A nanobody against a helical protein from Ambispora gerdemannii

How does a binder grip a surface where greasy side chains lie among charged ones? Covering hydrocarbon pays, but stripping water from a charge is costly unless a polar partner takes its place. That is the problem posed by the helices and loops of this site on 12990_t:CDS:1, from Ambispora gerdemannii.

The target, possibly one domain of that protein: MPEQSVTPSNSVYDAQHEEIDIFLESIKNKPILEQKQKLGDRLFPKVKATVKSLGMKAQASKVTIILLDTDDLRELAHSMNDPDRFKVKVEAAVAKIATGSIAAK

The starting nanobody: DVQLVESGGGVVQPGGSLRLSCVASGYTFGIYSMGWYRQAPGKEREKVAHITISGRTDYADSAKGRFTISRDESKNTVYLQMNSLRPEDTAAYYCRADVLLRRRAYWGQGTLVTVSS

Co-folded model of the target and the binder:
Amino acid sequence: MPEQSVTPSNSVYDAQHEEIDIFLESIKNKPILEQKQKLGDRLFPKVKATVKSLGMKAQASKVTIILLDTDDLRELAHSMNDPDRFKVKVEAAVAKIATGSIAAK
Amino acid sequence: DVQLVESGGGVVQPGGSLRLSCVASGYTFGIYSMGWYRQAPGKEREKVAHITISGRTDYADSAKGRFTISRDESKNTVYLQMNSLRPEDTAAYYCRADVLLRRRAYWGQGTLVTVSS
Repeated sequence: MPEQSVTPSNSVYDAQHEEIDIFLESIKNKPILEQKQKLGDRLFPKVKATVKSLGMKAQASKVTIILLDTDDLRELAHSMNDPDRFKVKVEAAVAKIATGSIAAK
Repeated sequence: DVQLVESGGGVVQPGGSLRLSCVASGYTFGIYSMGWYRQAPGKEREKVAHITISGRTDYADSAKGRFTISRDESKNTVYLQMNSLRPEDTAAYYCRADVLLRRRAYWGQGTLVTVSS
């Protein structure tokens, strides 16, 4: 039972990405909309925090569903643990909304 | 909650065309995708076409090349242009909207399409 890694991951970074891989494996055989729903549950709080920290005027729910509209859910899921990449993704999604779809009036 | 109202069904001859419309109202802000399903008598309901919030489309094999789904985002409306209609396209056509983060799917009441000579 002690098949511990002899050379364990030496960073929280590696452990976080391994947890994402375990999550993705757990949903891979589900219908694609269900996969996106489950990833969305994880994405939403990070999107909300990111929108707030960047001072952006966009609803986190709208940003989240735009992010989920992708063929590469693995790349999206892993981006949650890469702050610079995640911020770029959120900014791009907000830009798609900025043409008046979510006017703060 | 989302309300969906379909229109555009009718009776046409083989080779004819129809354009279905589906207008969404209510909590439309959270809609991830909209699309069309159909159910012929004695058969299971099957997907025909879907379009996502970013405009990405997906079609059943039976619809490819003949049907086109499109969206007017400003009117919360999705269209299904059906060309080269065949008797096997005869069915009730239902609009569906997916509100992904609420884990809810909403359906319209359907519009009938009859293709017969």

All structures and binding effects here come from evaluating computer-built interfaces, and none is measured. Residues are numbered sequentially along each chain, without an antibody numbering scheme. Every mutation is in the binder, and each mutant is compared with the baseline, the best design up to that point.

1. Q: In CDR2, S54 lies against target D69, hydrogen-bonding to it through both side chain and backbone. Is S54->Y predicted to help or hurt? A: It hurts badly. The mutant has no reliable bound pose, perhaps because the large ring cannot fit where serine meets the carboxylate.

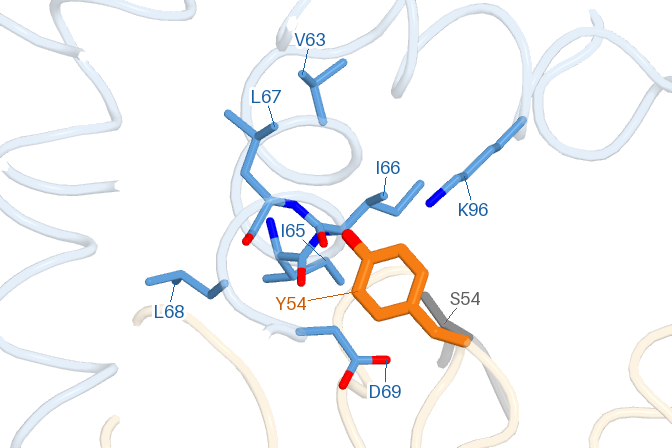
S54->Y laid onto the baseline pose near target I65, I66, D69 and K96, with the old side chain gray, the new one orange and target residues blue. The close-ups each come from a single predicted structure, whose polar contacts are dashed; the discussion ignores those that don't recur across predictions.

2. Q: T52, also in CDR2, touches and hydrogen-bonds to target D69. With T52->L, does the modelled binder become less sticky? A: Yes, far less, and its placement becomes uncertain. Leucine has no hydroxyl, so it probably crowds the aspartate while offering no hydrogen bond in return.

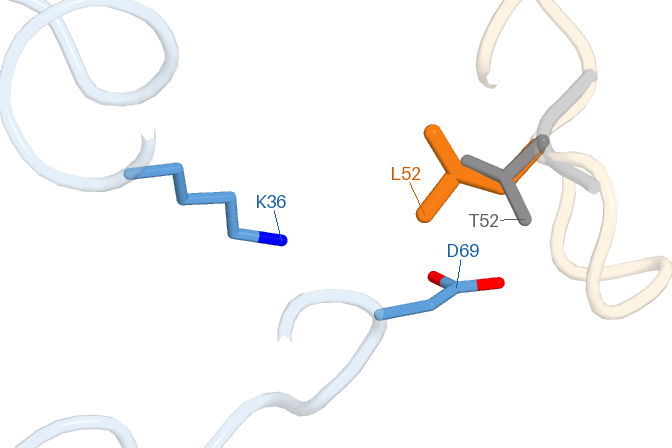
T52->L laid onto the baseline pose beside target K36 and D69.

3. Q: Between those positions, I53 rests on target K62, I65, I66 and D69. Is I53->V expected to increase affinity? A: Yes, and the mutant becomes the baseline. Valine gives up K62 but keeps the rest, while binder framework residue E73 gains contact with target I102. The shorter side chain may let the binder settle more comfortably.

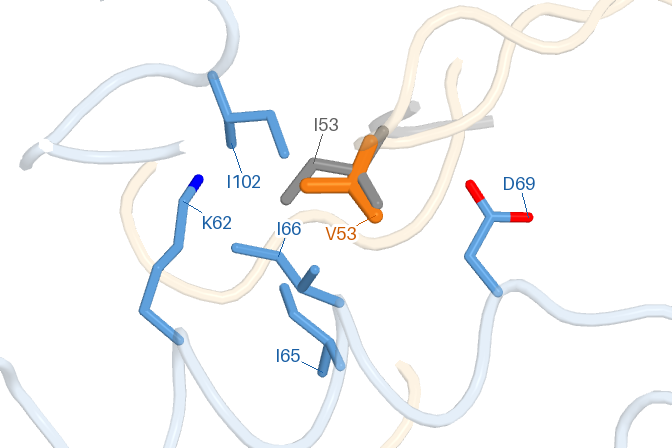
I53->V with target K62, I65, I66, D69 and I102.

4. Q: In CDR3, L100 sits against target L33, K36, Q37 and L68. Say whether L100->I hurts or helps predicted binding. A: It helps, and is carried forward. Isoleucine only grazes those residues, but binder Y32 now reaches target L68. The benefit may come from how the neighbors fit around the reshaped side chain.

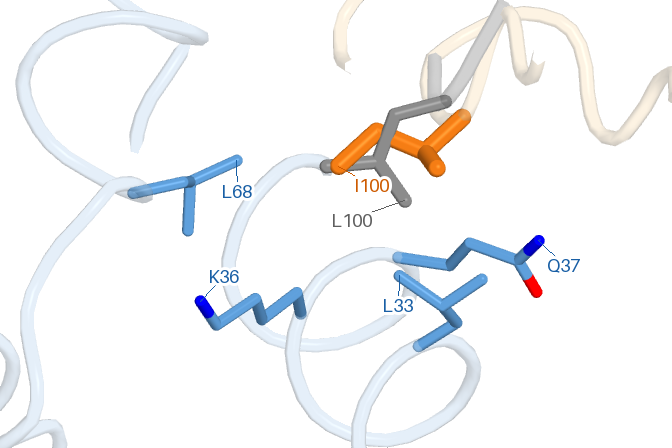
L100->I with target L33, K36, Q37 and L68.

5. Q: S54 still hydrogen-bonds to target D69. What consequence does S54->K have for computed binding? A: It becomes much weaker. Lysine keeps the backbone hydrogen bond, bonds to the backbone of D69, and touches target I66 and K96. Losing the hydroxyl or approaching another positive charge could be costly, though these contacts establish neither explanation.

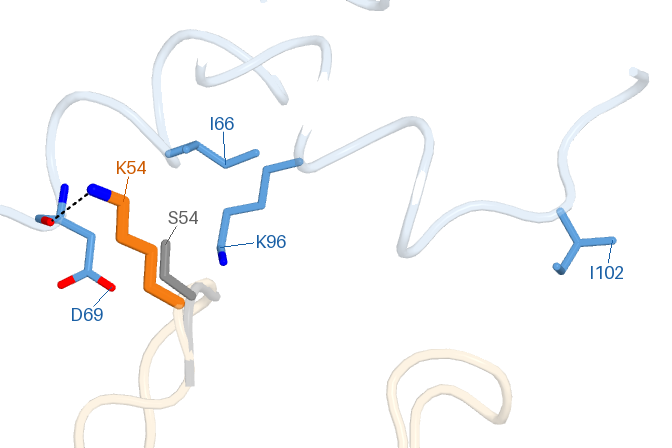
S54->K with target I66, D69, K96 and I102.

6. Q: I100 lightly touches target L33, K36, Q37 and L68. True or false: the I100->S mutant is predicted to bind less tightly than the baseline. A: True, much less tightly, with no dependable pose. Since leucine and isoleucine both support the complex, this patch seems to need hydrophobic bulk, even where contact is light.

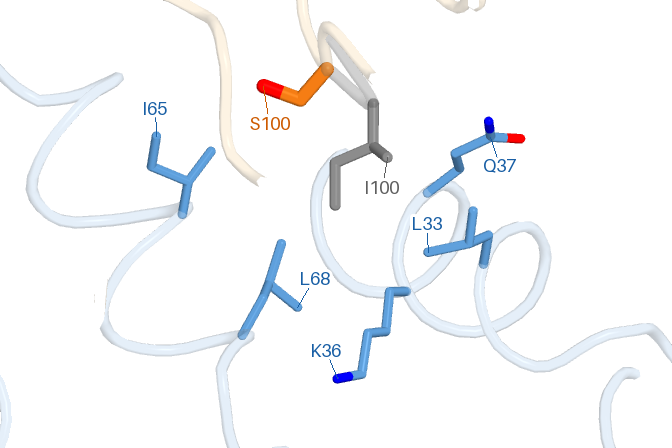
I100->S laid onto the baseline pose near target L33, K36, Q37, I65 and L68.

7. Q: In CDR1, G30 just brushes target I65. Does G30->D help or hurt in the model? A: It helps, and joins the baseline. Aspartate only skims target S61 and I65, while binder D98 gains contact with target L33. Such slight contacts leave the gain unexplained, although a shift in the loop or attraction to nearby target lysines is conceivable.

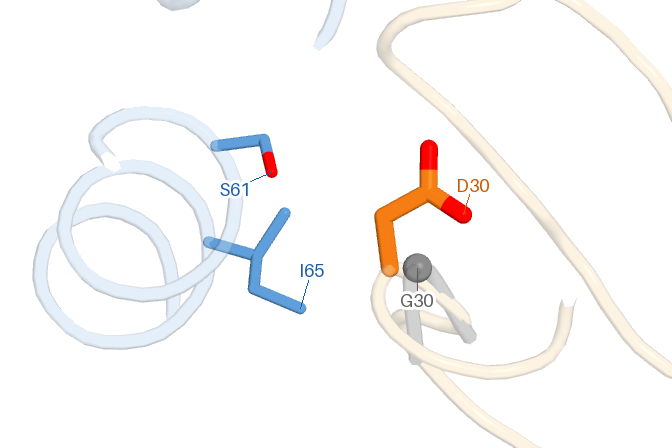
G30->D with target S61 and I65.

8. Q: G55, in CDR2, makes only glancing contact with target D69. With G55->V, is the binder predicted to become less sticky? A: No, it is about equally sticky, and glycine stays. Valine grazes target D69 and I102, apparently finding room but too little surface to cover.

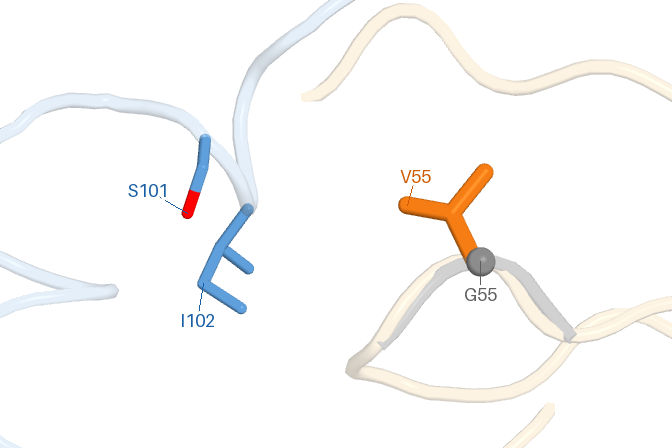
G55->V with target S101 and I102.

9. Q: R103 in CDR3 leans on target Q37 and forms a salt bridge with D41, close to the like charge of K38. Is R103->P expected to increase affinity? A: No, a large decrease is expected. Proline keeps only the Q37 contact. Losing the salt bridge probably outweighs any relief from repulsion, and the rigid ring may also distort the loop.

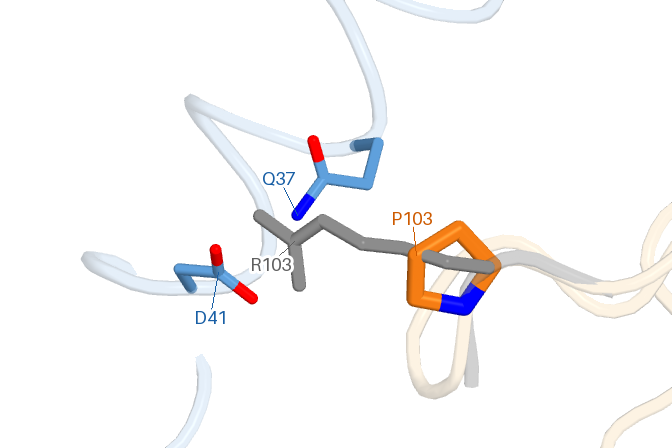
R103->P with target Q37 and D41.

10. Q: D30 sits at the fringe of target S61 and I65. Say whether D30->A hurts or helps modelled binding. A: It hurts. Alanine retains just a faint touch on I65. This suggests that aspartate's charge or polarity matters, beyond simply replacing a flexible glycine.

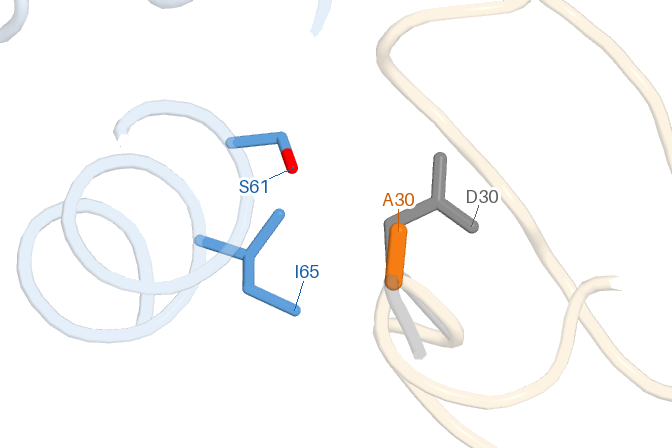
D30->A with target S61 and I65.

11. Q: Y32 in CDR1 nestles against target L33, K36, I65, L68 and D69, hydrogen-bonding to K36 and D69. What does Y32->K do to predicted binding? A: It becomes far weaker, and no trustworthy pose emerges. Lysine could in principle pair with D69, but it lacks the broad ring and would bring a positive charge toward K36.

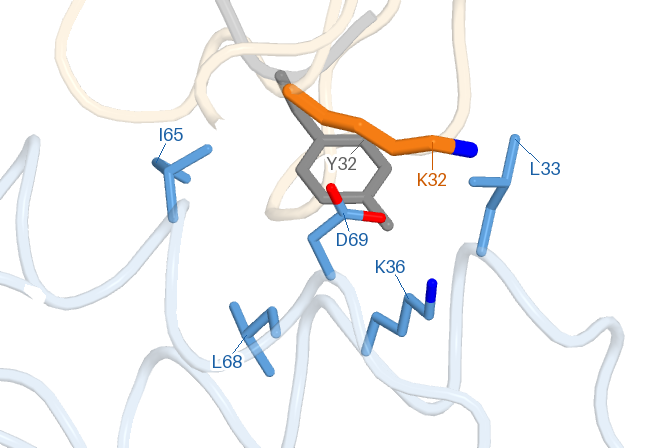
Y32->K with target L33, K36, I65, L68 and D69.

12. Q: Consider D30 again, with its light contact on target S61 and I65. True or false: the D30->L mutant binds less tightly in the model. A: True, by a wide margin. Leucine grazes the same residues, but neighboring binder F29 loses its packing and backbone hydrogen bond with target K62. Greasy bulk here appears to unseat the loop.

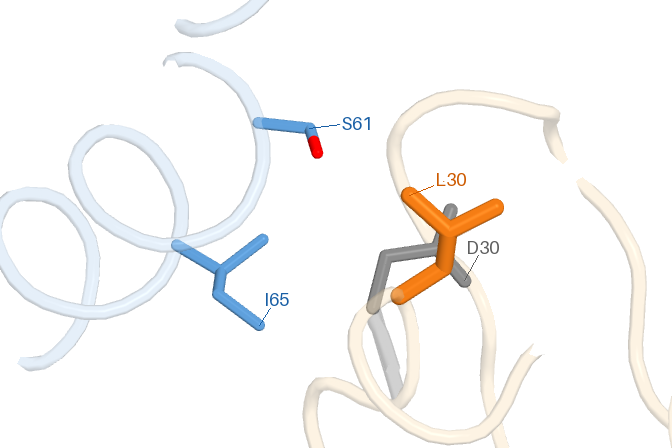
D30->L with target S61 and I65.

13. Q: D98 in CDR3 rests against target L33. Is D98->S predicted to help or hurt? A: It hurts. Serine hardly reaches L33, so lost packing is a plausible cause, although the mutation also removes a charge.

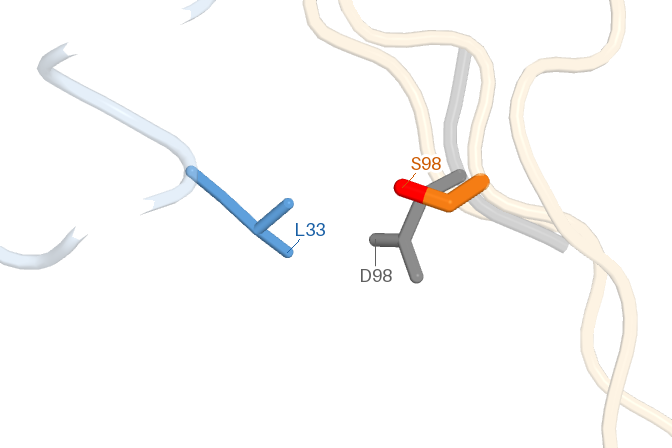
D98->S with target L33.

14. Q: Y32 links the target's hydrophobic L33, I65 and L68 with its charged K36 and D69. With Y32->D, does the modelled binder become less sticky? A: Yes, much less. Aspartate keeps only I65, while binder V53 loses target D69 and binder D98 loses target L33. Neither charge substitutes for tyrosine, which suggests that its combination of ring and hydroxyl is what fits.

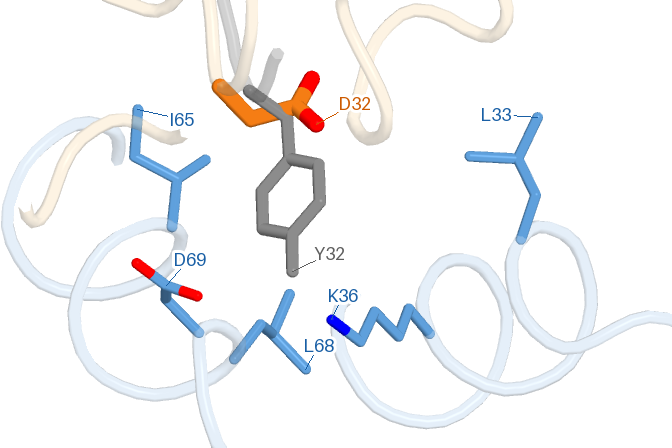
Y32->D with target L33, K36, I65, L68 and D69.

15. Q: R56 in CDR2 forms salt bridges with target D69 and D71, touches T70 and hydrogen-bonds to the backbone of D69. Is R56->K expected to increase affinity? A: No, little change is expected, and arginine stays. Lysine keeps the packing and backbone bond at D69 but loses T70 and the salt bridges. Those bridges may add little, perhaps because water competes for the charges.

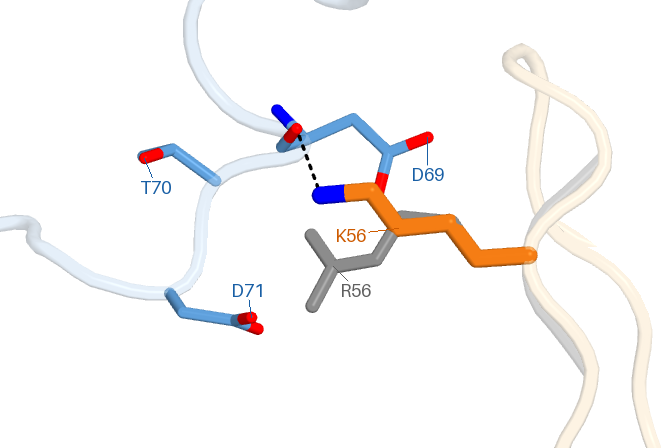
R56->K with target D69, T70 and D71.

16. Q: S54 retains its hydrogen bonds to target D69 in a baseline that now carries D30. Say whether S54->K hurts or helps predicted binding here. A: Neither, so serine stays. Lysine touches target I66 and D69 and makes the same hydrogen bonds as in mutant 5, but no longer contacts K96. That difference, or the presence of D30, might account for the milder result, but the disagreement leaves lysine's effect uncertain.

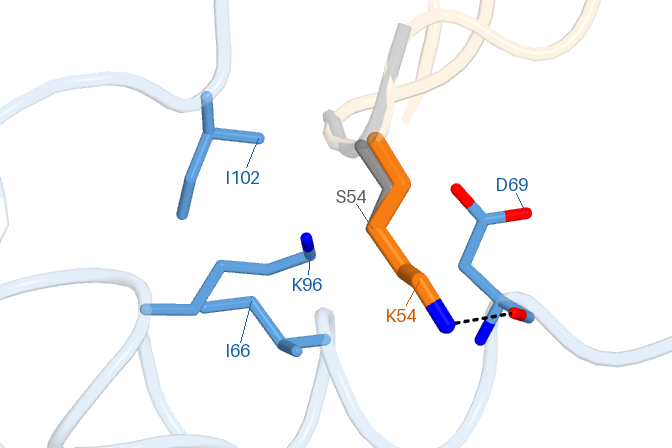
S54->K with target I66, D69, K96 and I102.

The best design is mutant 7, carrying G30->D + I53->V + L100->I. It is predicted to bind far better than the starting nanobody, with a confidently modelled interface.

Its sequence: DVQLVESGGGVVQPGGSLRLSCVASGYTFDIYSMGWYRQAPGKEREKVAHITVSGRTDYADSAKGRFTISRDESKNTVYLQMNSLRPEDTAAYYCRADVILRRRAYWGQGTLVTVSS

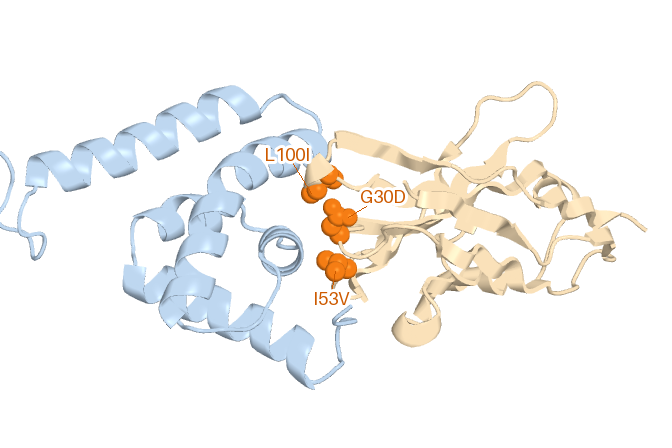
The final complex, with the target pale blue, the binder pale orange and side chains that differ from the start shown as orange spheres.

So what does this target want? The predictions favor polar partners around target D69, supplied by binder T52, S54 and either arginine or lysine at 56. They favor tyrosine at binder position 32, covering hydrophobic surface while bonding to target K36 and D69. Compact, branched hydrocarbons suit the helices: binder V53 on target I65 and I66, and binder I100 by target L33, K36 and Q37. Binder F29 and L101 also pack against the target, though neither is tested.

Elsewhere, the predictions favor binder R103 facing target D41, and aspartate at binder positions 30 and 98. They argue against leucine at 30 or 52, tyrosine at 54, a charge at 32, serine at 98 or 100, and proline at 103. Alanine at 30 also falls short, and lysine at 54 is at best neutral.